The starting design was a 63-residue minibinder that laid two helices against a largely helical surface of its target, a type I restriction modification DNA specificity domain-containing protein from Bacteroidales. All structures and binding effects described here were computed, and none was measured.

Target sequence: MEYKKYKLGDICKIFGRIGFRGYTTEDLVSSPANGAISLSPSNIVDGVMDLSKCTYINWEKYEESPEIKIASNDIVIVKTGNSYGRTAIIRNVEHPMTLNPQFVVLKNIQINPVYLSYFLKTDEFQKQVYGIVGGSAIPTLSQENLARLIVRVPNENIQNTIADILDSLEGKIEVNKRINDKFRGDGKATL

Starting design: SYENLTPGEQEEEDRGQRERNRAYLAELEGEIEAAVEKYKGTWGEDDLDIFKRILKQVLKRVL

Co-folded model of the target and the binder:
């Protein structure tokens, strides 16, 4: 075998916001000067971070849960609601960031995190996610069950090669989208 | 700019964008076939399968 199967929880640590450390609307702030981004599922669009509209929470709530402070190369996964299984890797953290209660974060990833982020988006992985979401009225992916899901991990050289190729491809796609969006976004009435 | 177009003009632009997206996807698929072919002699069948599955998901973003 040129690859190994791992439980997700064997190759990273999984954290979520602890329930008694939750926040309410009274903890929200209107400006990034007064608080940290609290990531929500709407901030992930087609597997890519979109921070154009953010929720912010005060610095006290940000500091209360250090285990979910987001760092570069962390991977976030939506665990609750209609968006369960939605995921993205965090490439850049230019403003302090934490999670809303709908998320978990993968930290201390023992394999190439870019490779892992791509594998987590495959139908192969997402089918497993679907299989553990119960029949409850609100779908929820428990951290325990998420940790048991299976990831195929090729050797390090292959992981790195896949990551490099896919990053290059994603870059080309993103440039193409920016060209298209420039036409659609240029609606000034200055004429 | 798109917001200044009539509904008929917007519909025409949307159709043109879908055609450009399909052409771009075909171009990317050719590059990807070359990449997969490059590694067939070096990677195992399961490694190529993983690569193909990931590629399939990423290419969905073009359409």
């Amino acid at each position: 075998m040129e690859y190994k199967k791992y439980k997700l929880g064997d190759i990273c640590k999984i954290f979520g916001r602890i329930g008694f450390r939750g926040y309410t609307t009274e903890d929200l702030v209107s400006s990034p000067a007064n608080g940290a981004i609290s990531l929500s599922p709407s901030n992930i669009v087609d597997g890519v971070m979109d921070l154009s509209k953010c929720t912010y929470i005060n610095w006290e709530k940000y500091e209360e849960s250090p285990e979910i402070k987001i760092a570069s190369n962390d991977i976030v996964i939506v665990k609750t609601g209609n968006s369960y299984g939605r995921t993205a890797i965090i490439r850049n953290v230019e403003h302090p960031m934490t999670l809303n209660p709908q998320f978990v974060v993968l930290k201390n990833i023992q394999i190439n995190p870019v490779y892992l982020s791509y594998f987590l988006k495959t139908d192969e992985f997402q089918k497993q996610v679907y299989g553990i979401v119960g029949g409850s009225a609100i779908p929820t992916l428990s951290q325990e069950n998420l940790a048991r899901l299976i990831v195929r991990v090729p050797n390090e050289n292959i992981q790195n090669t896949i990551a490099d190729i896919l990053d290059s491809l994603e870059g080309k796609i993103e440039v193409n989208k920016r060209i298209n969006d420039k036409f659609r976004g240029d609606g000034k009435a200055t004429l | 700019s798109y917001e200044n177009l009539t509904p008929g003009e917007q519909e025409e632009e949307d159709r043109g964008q879908r055609e450009r997206n399909r052409a771009y996807l075909a171009e990317l698929e050719g590059e990807i076939e070359a990449a997969v072919e490059k590694y067939k002699g070096t990677w195992g069948e399961d490694d190529l399968d993983i690569f193909k599955r990931i590629l399939k998901q990423v290419l969905k973003r073009v359409l």

On the binder's second helix, Phe51, Ile54 and Val58 covered a hydrophobic patch that included target Tyr115, Tyr118, Phe119, Ile162, Ile165 and Leu166. Salt bridges flanked it, joining binder Asp49 to target Arg152 and binder Arg61 to target Glu170 and Glu174. The first helix ran along the target from Thr161 to Arg184, and binder Trp43, in the connecting loop, rested on target Ile158, Thr161 and Ile162. Each candidate was made from, and compared with, the best design so far, termed the parent.

## Candidate 1

Y2F+Q57R ranked lower than the starting design and was not kept. In the binder's N-terminal loop, Phe2 lost the contact that tyrosine had made with target Arg184. On the second helix, Arg57 gave up target Thr122 but formed a hydrogen bond to the Lys121 backbone and a salt bridge with Asp123. Packing on target Leu169 and Ile173 also thinned. The decline could not be assigned to either mutation alone.

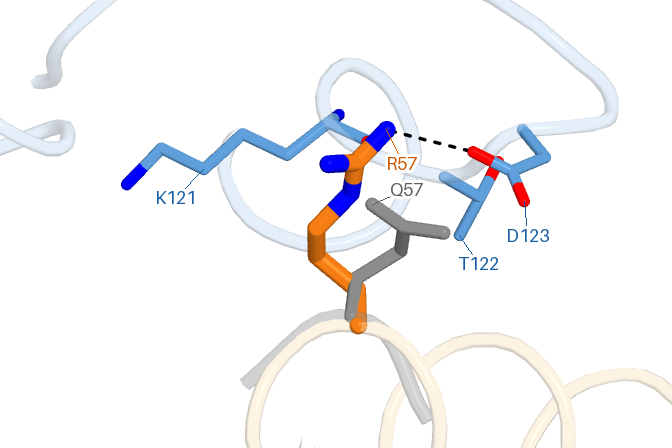
Q57R beside target Lys121, Thr122 and Asp123, with the old side chain in gray, the new one in orange and target residues in blue. Only one of the repeated predictions is pictured each time, with dashes for its possible hydrogen bonds; the description keeps to bonds found in a majority of the models.

## Candidate 2

I32V+L63H was predicted to improve binding and became the parent. Binder position 32, on the first helix, only grazed target Leu169 with either side chain, and terminal position 63 had no stable contact before or after. Small gains elsewhere, including a hydrogen bond from binder Arg61 to the backbone of target Asp46, came with losses around target Leu169. The contacts did not clearly explain the improvement.

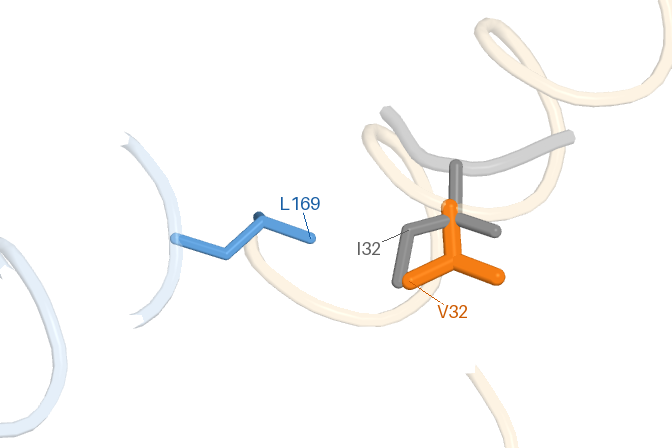
I32V next to target Leu169.

## Candidate 3

With F51E, the modelled interaction became far weaker, and the parent was retained. Binder Phe51 had packed against target Ile162, Ile165 and Leu166, whereas the mutant could not be placed reliably on the target. The likely cause was the loss of that packing, together with the cost of putting a carboxylate among aliphatic side chains.

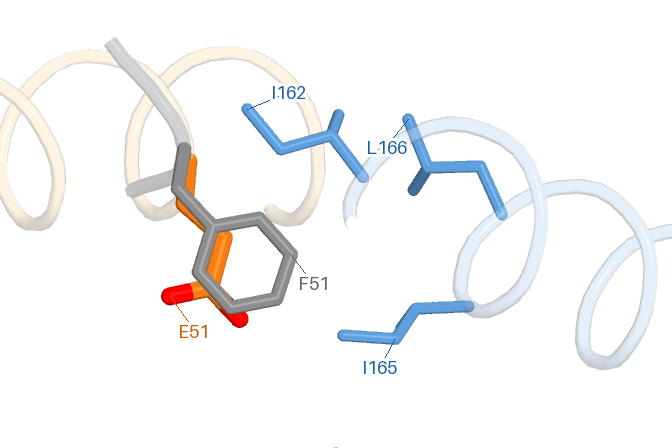
F51E with target Ile162, Ile165 and Leu166.

## Candidate 4

I54Y+R61A underperformed the parent in silico by a wide margin and was dropped. Binder Ile54 had sat among target Tyr115, Tyr118, Phe119, Thr122 and Leu166, while binder Arg61 had engaged target Asp46 and Glu170. No dependable binding geometry emerged for the mutant. Tyrosine may have been too bulky for the pocket, and alanine could not form arginine's salt bridge, but the effects were not separated.

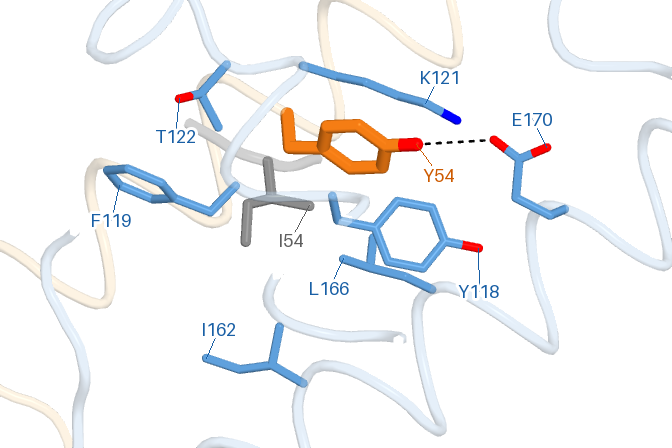
I54Y among target residues including Tyr118, Phe119, Thr122 and Leu166.

## Candidate 5

Y24R+F51E ranked far lower, leaving the parent in place. Binder Tyr24 had rested on target Asn176 and binder Phe51 on the hydrophobic patch, but the mutant's placement was uncertain. Because F51E alone had produced a large drop, this result said little about arginine at position 24.

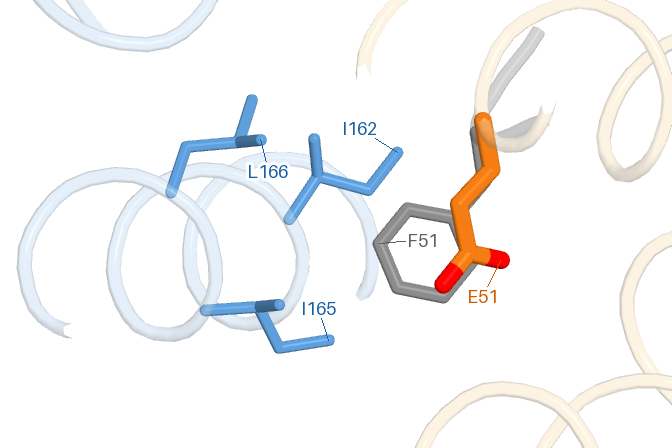
F51E shown against target Ile162, Ile165 and Leu166.

## Candidate 6

I54M+Q57E left predicted binding essentially unchanged and was not adopted. Binder Met54 kept the isoleucine's partners and also reached target Ile162, as a flexible nonpolar side chain might. Binder Glu57 exchanged contact with target Lys121 for Thr122 and a hydrogen bond to the Asp123 backbone. It also brought its negative charge near that aspartate, which may have offset any benefit.

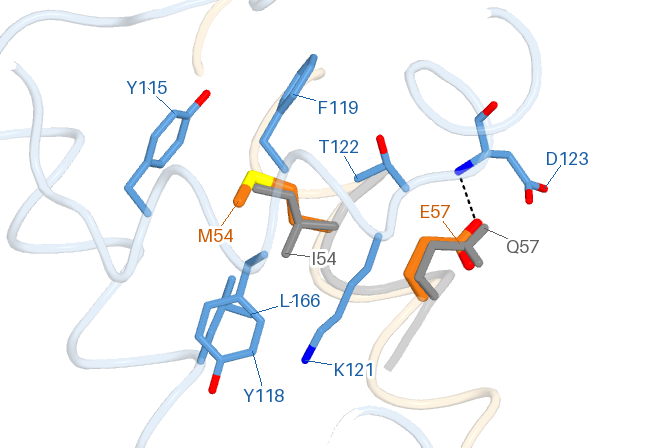
I54M+Q57E with target Tyr115, Tyr118, Phe119, Lys121, Thr122, Asp123 and Leu166.

## Candidate 7

R53I+L55A was predicted to boost binding, and both second-helix mutations were carried forward. Binder Arg53 had paired with target Glu124 but lay near the like-charged Arg152; isoleucine instead packed against target Thr122. Binder Ala55 retained little of the leucine's contact with target Leu166. Meanwhile, binder Asn21 and Tyr24 gained hydrogen bonds to target Asn180 and the Lys172 backbone, respectively. The smaller residue at 55 may have let the helices settle differently, although this pair did not isolate its effect.

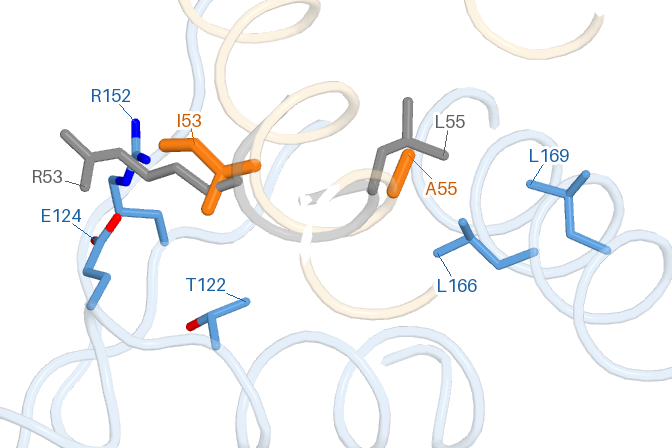
R53I+L55A with target Thr122, Glu124, Arg152, Leu166 and Leu169.

## Candidate 8

Y24L strengthened the modelled interaction and gave the next parent. On the binder's first helix, Tyr24 had touched target Lys172 and Asn176 and hydrogen-bonded to the Lys172 backbone. Leucine lost that bond but kept the packing and added target Ile173. Nearby, binder Arg20 gained contacts with target Ile179 and Phe183 and a hydrogen bond to Asn180, while binder Gln17 lost its bond there. A compact aliphatic side chain appeared to fit this stretch of target helix better than the phenol ring.

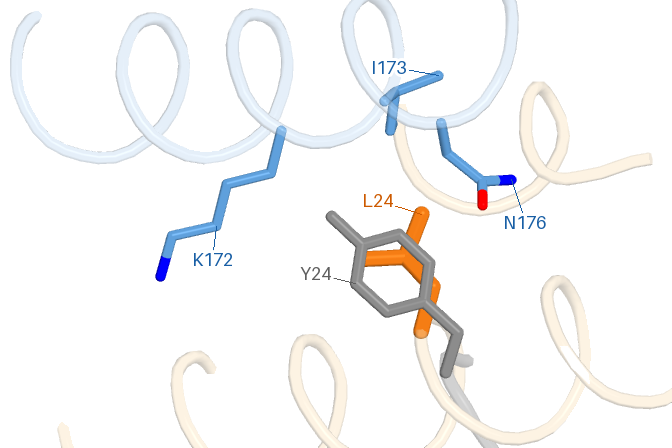
Y24L against target Lys172, Ile173 and Asn176.

## Candidate 9

Y2F+L24A ranked level with the parent, which was retained. Binder Phe2 left target Arg184 and only brushed Gly185. Binder Ala24 kept target Asn176 but lost Lys172 and Ile173, while binder Glu31 gained packing on Lys172. This tolerance suggested that Y24L had helped more by removing tyrosine than by adding leucine's contacts, though the accompanying mutation left that uncertain.

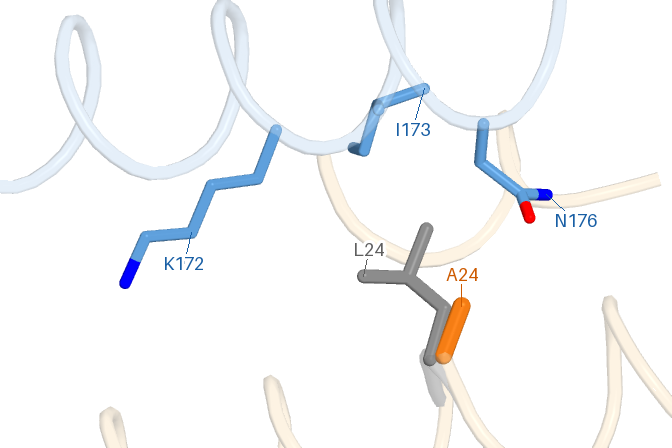
L24A with target Lys172, Ile173 and Asn176.

## Candidate 10

The reversion I53R made no appreciable difference to predicted binding and was not kept. Binder Arg53 lost the contact with target Thr122 and again lay near Arg152, while binder Phe51 and Val58 regained target Leu166. Since either residue served at position 53, L55A seemed the likelier source of the gain in candidate 7, although the parent had changed in between.

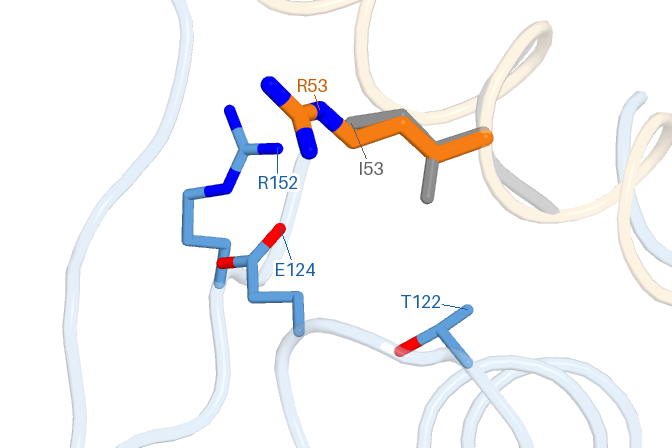
I53R near target Thr122, Glu124 and Arg152.

## Candidate 11

I50D performed about as well as the parent in silico and did not replace it. Early in the binder's second helix, Ile50 had contacted target Tyr3, Tyr115 and Arg152. Aspartate kept only Arg152 and formed a salt bridge with it, while binder Asp49 lost its own bridge to that residue. The nearby positive charge may explain why a carboxylate was tolerated here but not at position 51.

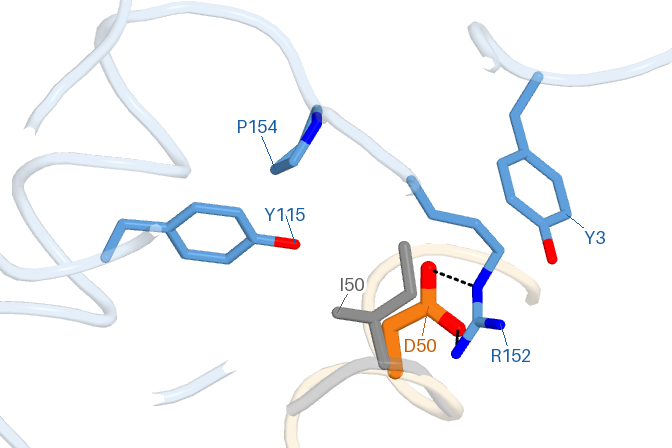
I50D with target Tyr3, Tyr115, Arg152 and Pro154.

## Candidate 12

With N21E+D46E, the modelled interaction held steady, and the parent stood. Binder Asn21 had hydrogen-bonded to target Asn176 and Asn180, which glutamate scarcely reached. At the start of the binder's second helix, Glu46 leaned on target Tyr3 just as aspartate had, consistent with a conservative exchange. The hydrogen bonds from position 21 appeared dispensable in this setting.

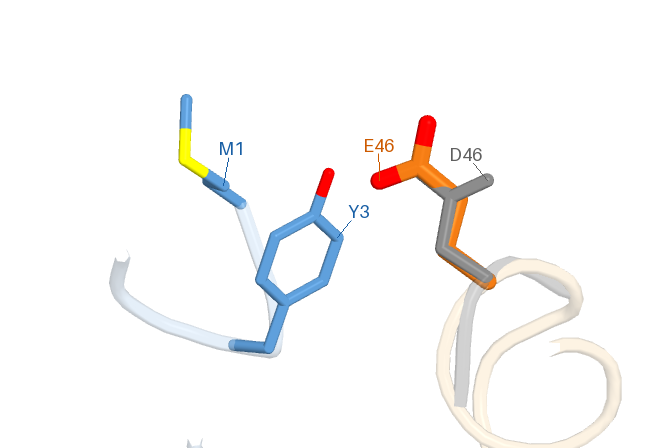
D46E beside target Met1 and Tyr3.

## Candidate 13

N21E+E27D was predicted neither to improve nor to impair binding and was set aside. Binder Glu21 again lacked the hydrogen bonds to target Asn176 and Asn180. Farther along the first helix, Asp27 preserved the glutamate's salt bridge with target Lys172, perhaps because the flexible lysine could meet a shorter acid.

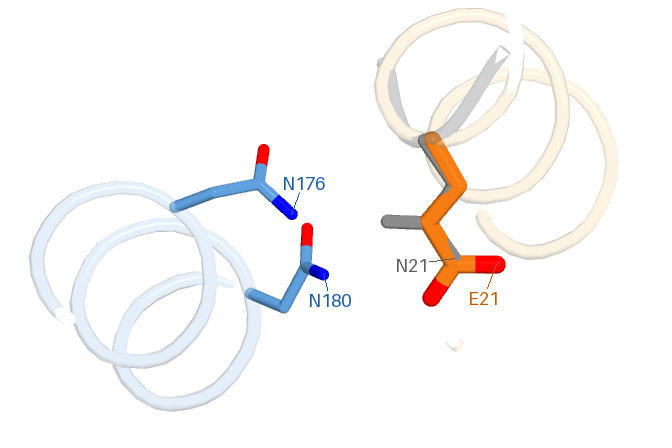
N21E with target Asn176 and Asn180.

## Candidate 14

E27F ranked about the same as the parent, so glutamate remained. Binder Phe27 replaced the salt bridge to target Lys172 with packing against the same residue, and binder Glu31 lost contact with target Leu169. Lysine offers a hydrocarbon stem as well as a charged tip, which may have made the alternatives comparable.

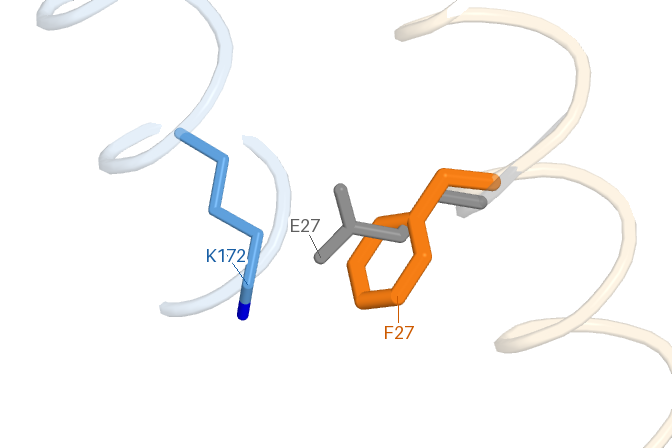
E27F next to target Lys172.

## Candidate 15

D47H+Q57R produced no clear shift in predicted binding and was not carried forward. Binder His47 kept the aspartate's contacts with target Glu2 and Ile158, added Tyr3 and Pro154, and hydrogen-bonded to the backbone of target Glu2 and Tyr3. Binder Arg57 traded target Thr122 for a hydrogen bond to the Lys121 backbone. The added bonds brought no net gain, possibly because they merely replaced bonds to water.

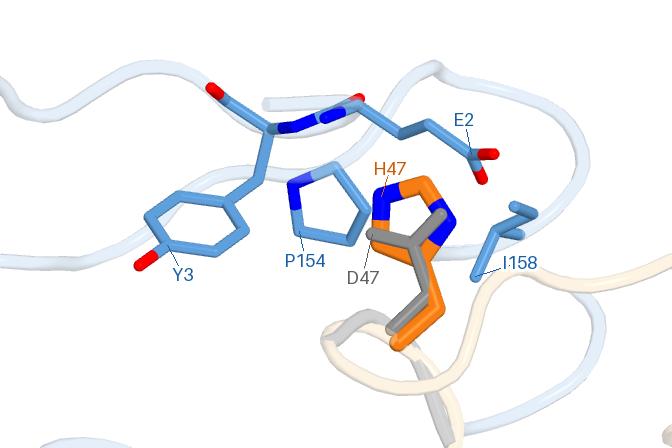
D47H with target Glu2, Tyr3, Pro154 and Ile158.

## Candidate 16

The reversion H63L matched the parent in silico, and histidine was kept. At the binder's C-terminus, His63 had made only marginal contact with target Asp46 and Asn180, and leucine found no consistent partner. This indifference pointed tentatively to I32V as the useful mutation in candidate 2, though the contacts offered no mechanism.

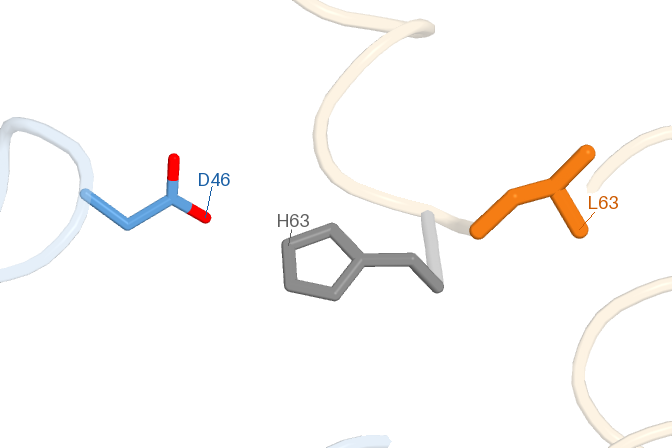
H63L near target Asp46.

## Candidate 17

I54M alone left the ranking essentially unchanged, and the parent was retained. Binder Met54 occupied the same pocket as isoleucine and extended to target Ile162, while binder Val58 regained target Leu166. As in candidate 6, the site appeared to accept either medium-sized nonpolar side chain.

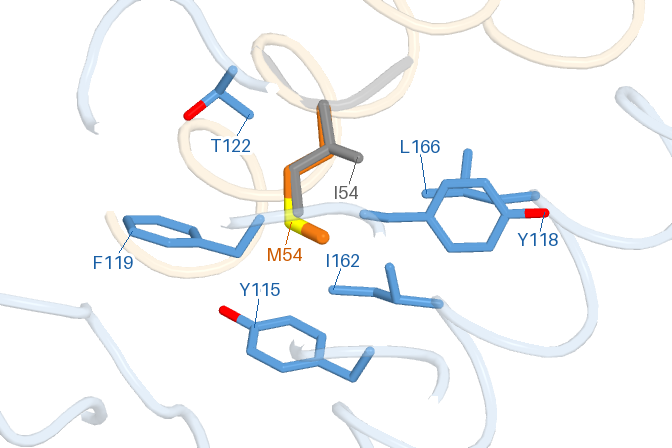
I54M among target Tyr115, Tyr118, Phe119, Thr122, Ile162 and Leu166.

## Overall ranking and target preferences

Candidate 8 was the best design overall. It carried Y24L+I32V+R53I+L55A+L63H and ranked far higher than the starting design.

Final sequence: SYENLTPGEQEEEDRGQRERNRALLAELEGEVEAAVEKYKGTWGEDDLDIFKIIAKQVLKRVH

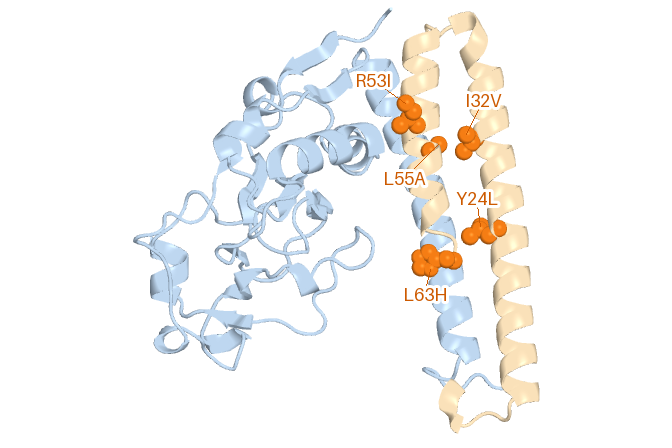
The final complex, with the target in pale blue, the binder in pale orange and side chains that differ from the start as orange spheres.

The predictions favored a binder that covered the target's hydrophobic patch with nonpolar side chains: phenylalanine at binder position 51 against target Ile162 and Ile165, and isoleucine or methionine at 54 against target Tyr115, Tyr118, Phe119 and Leu166. Binder Trp43 and Val58 extended this surface but were never varied, and binder Arg61 met target Asp46, Glu170 and Glu174 at its border. Leucine was preferred to tyrosine at binder position 24, and less direct evidence favored the smaller alanine at 55 and valine at 32.

Binder positions 21, 27, 46, 47, 50, 53 and 63 tolerated the alternatives tried, and extra polar contacts at the periphery did not reliably raise predicted binding. The clearest thing to avoid was an acidic residue at position 51. The predictions also weighed heavily against I54Y+R61A and, less severely, against Y2F+Q57R, each judged as a pair.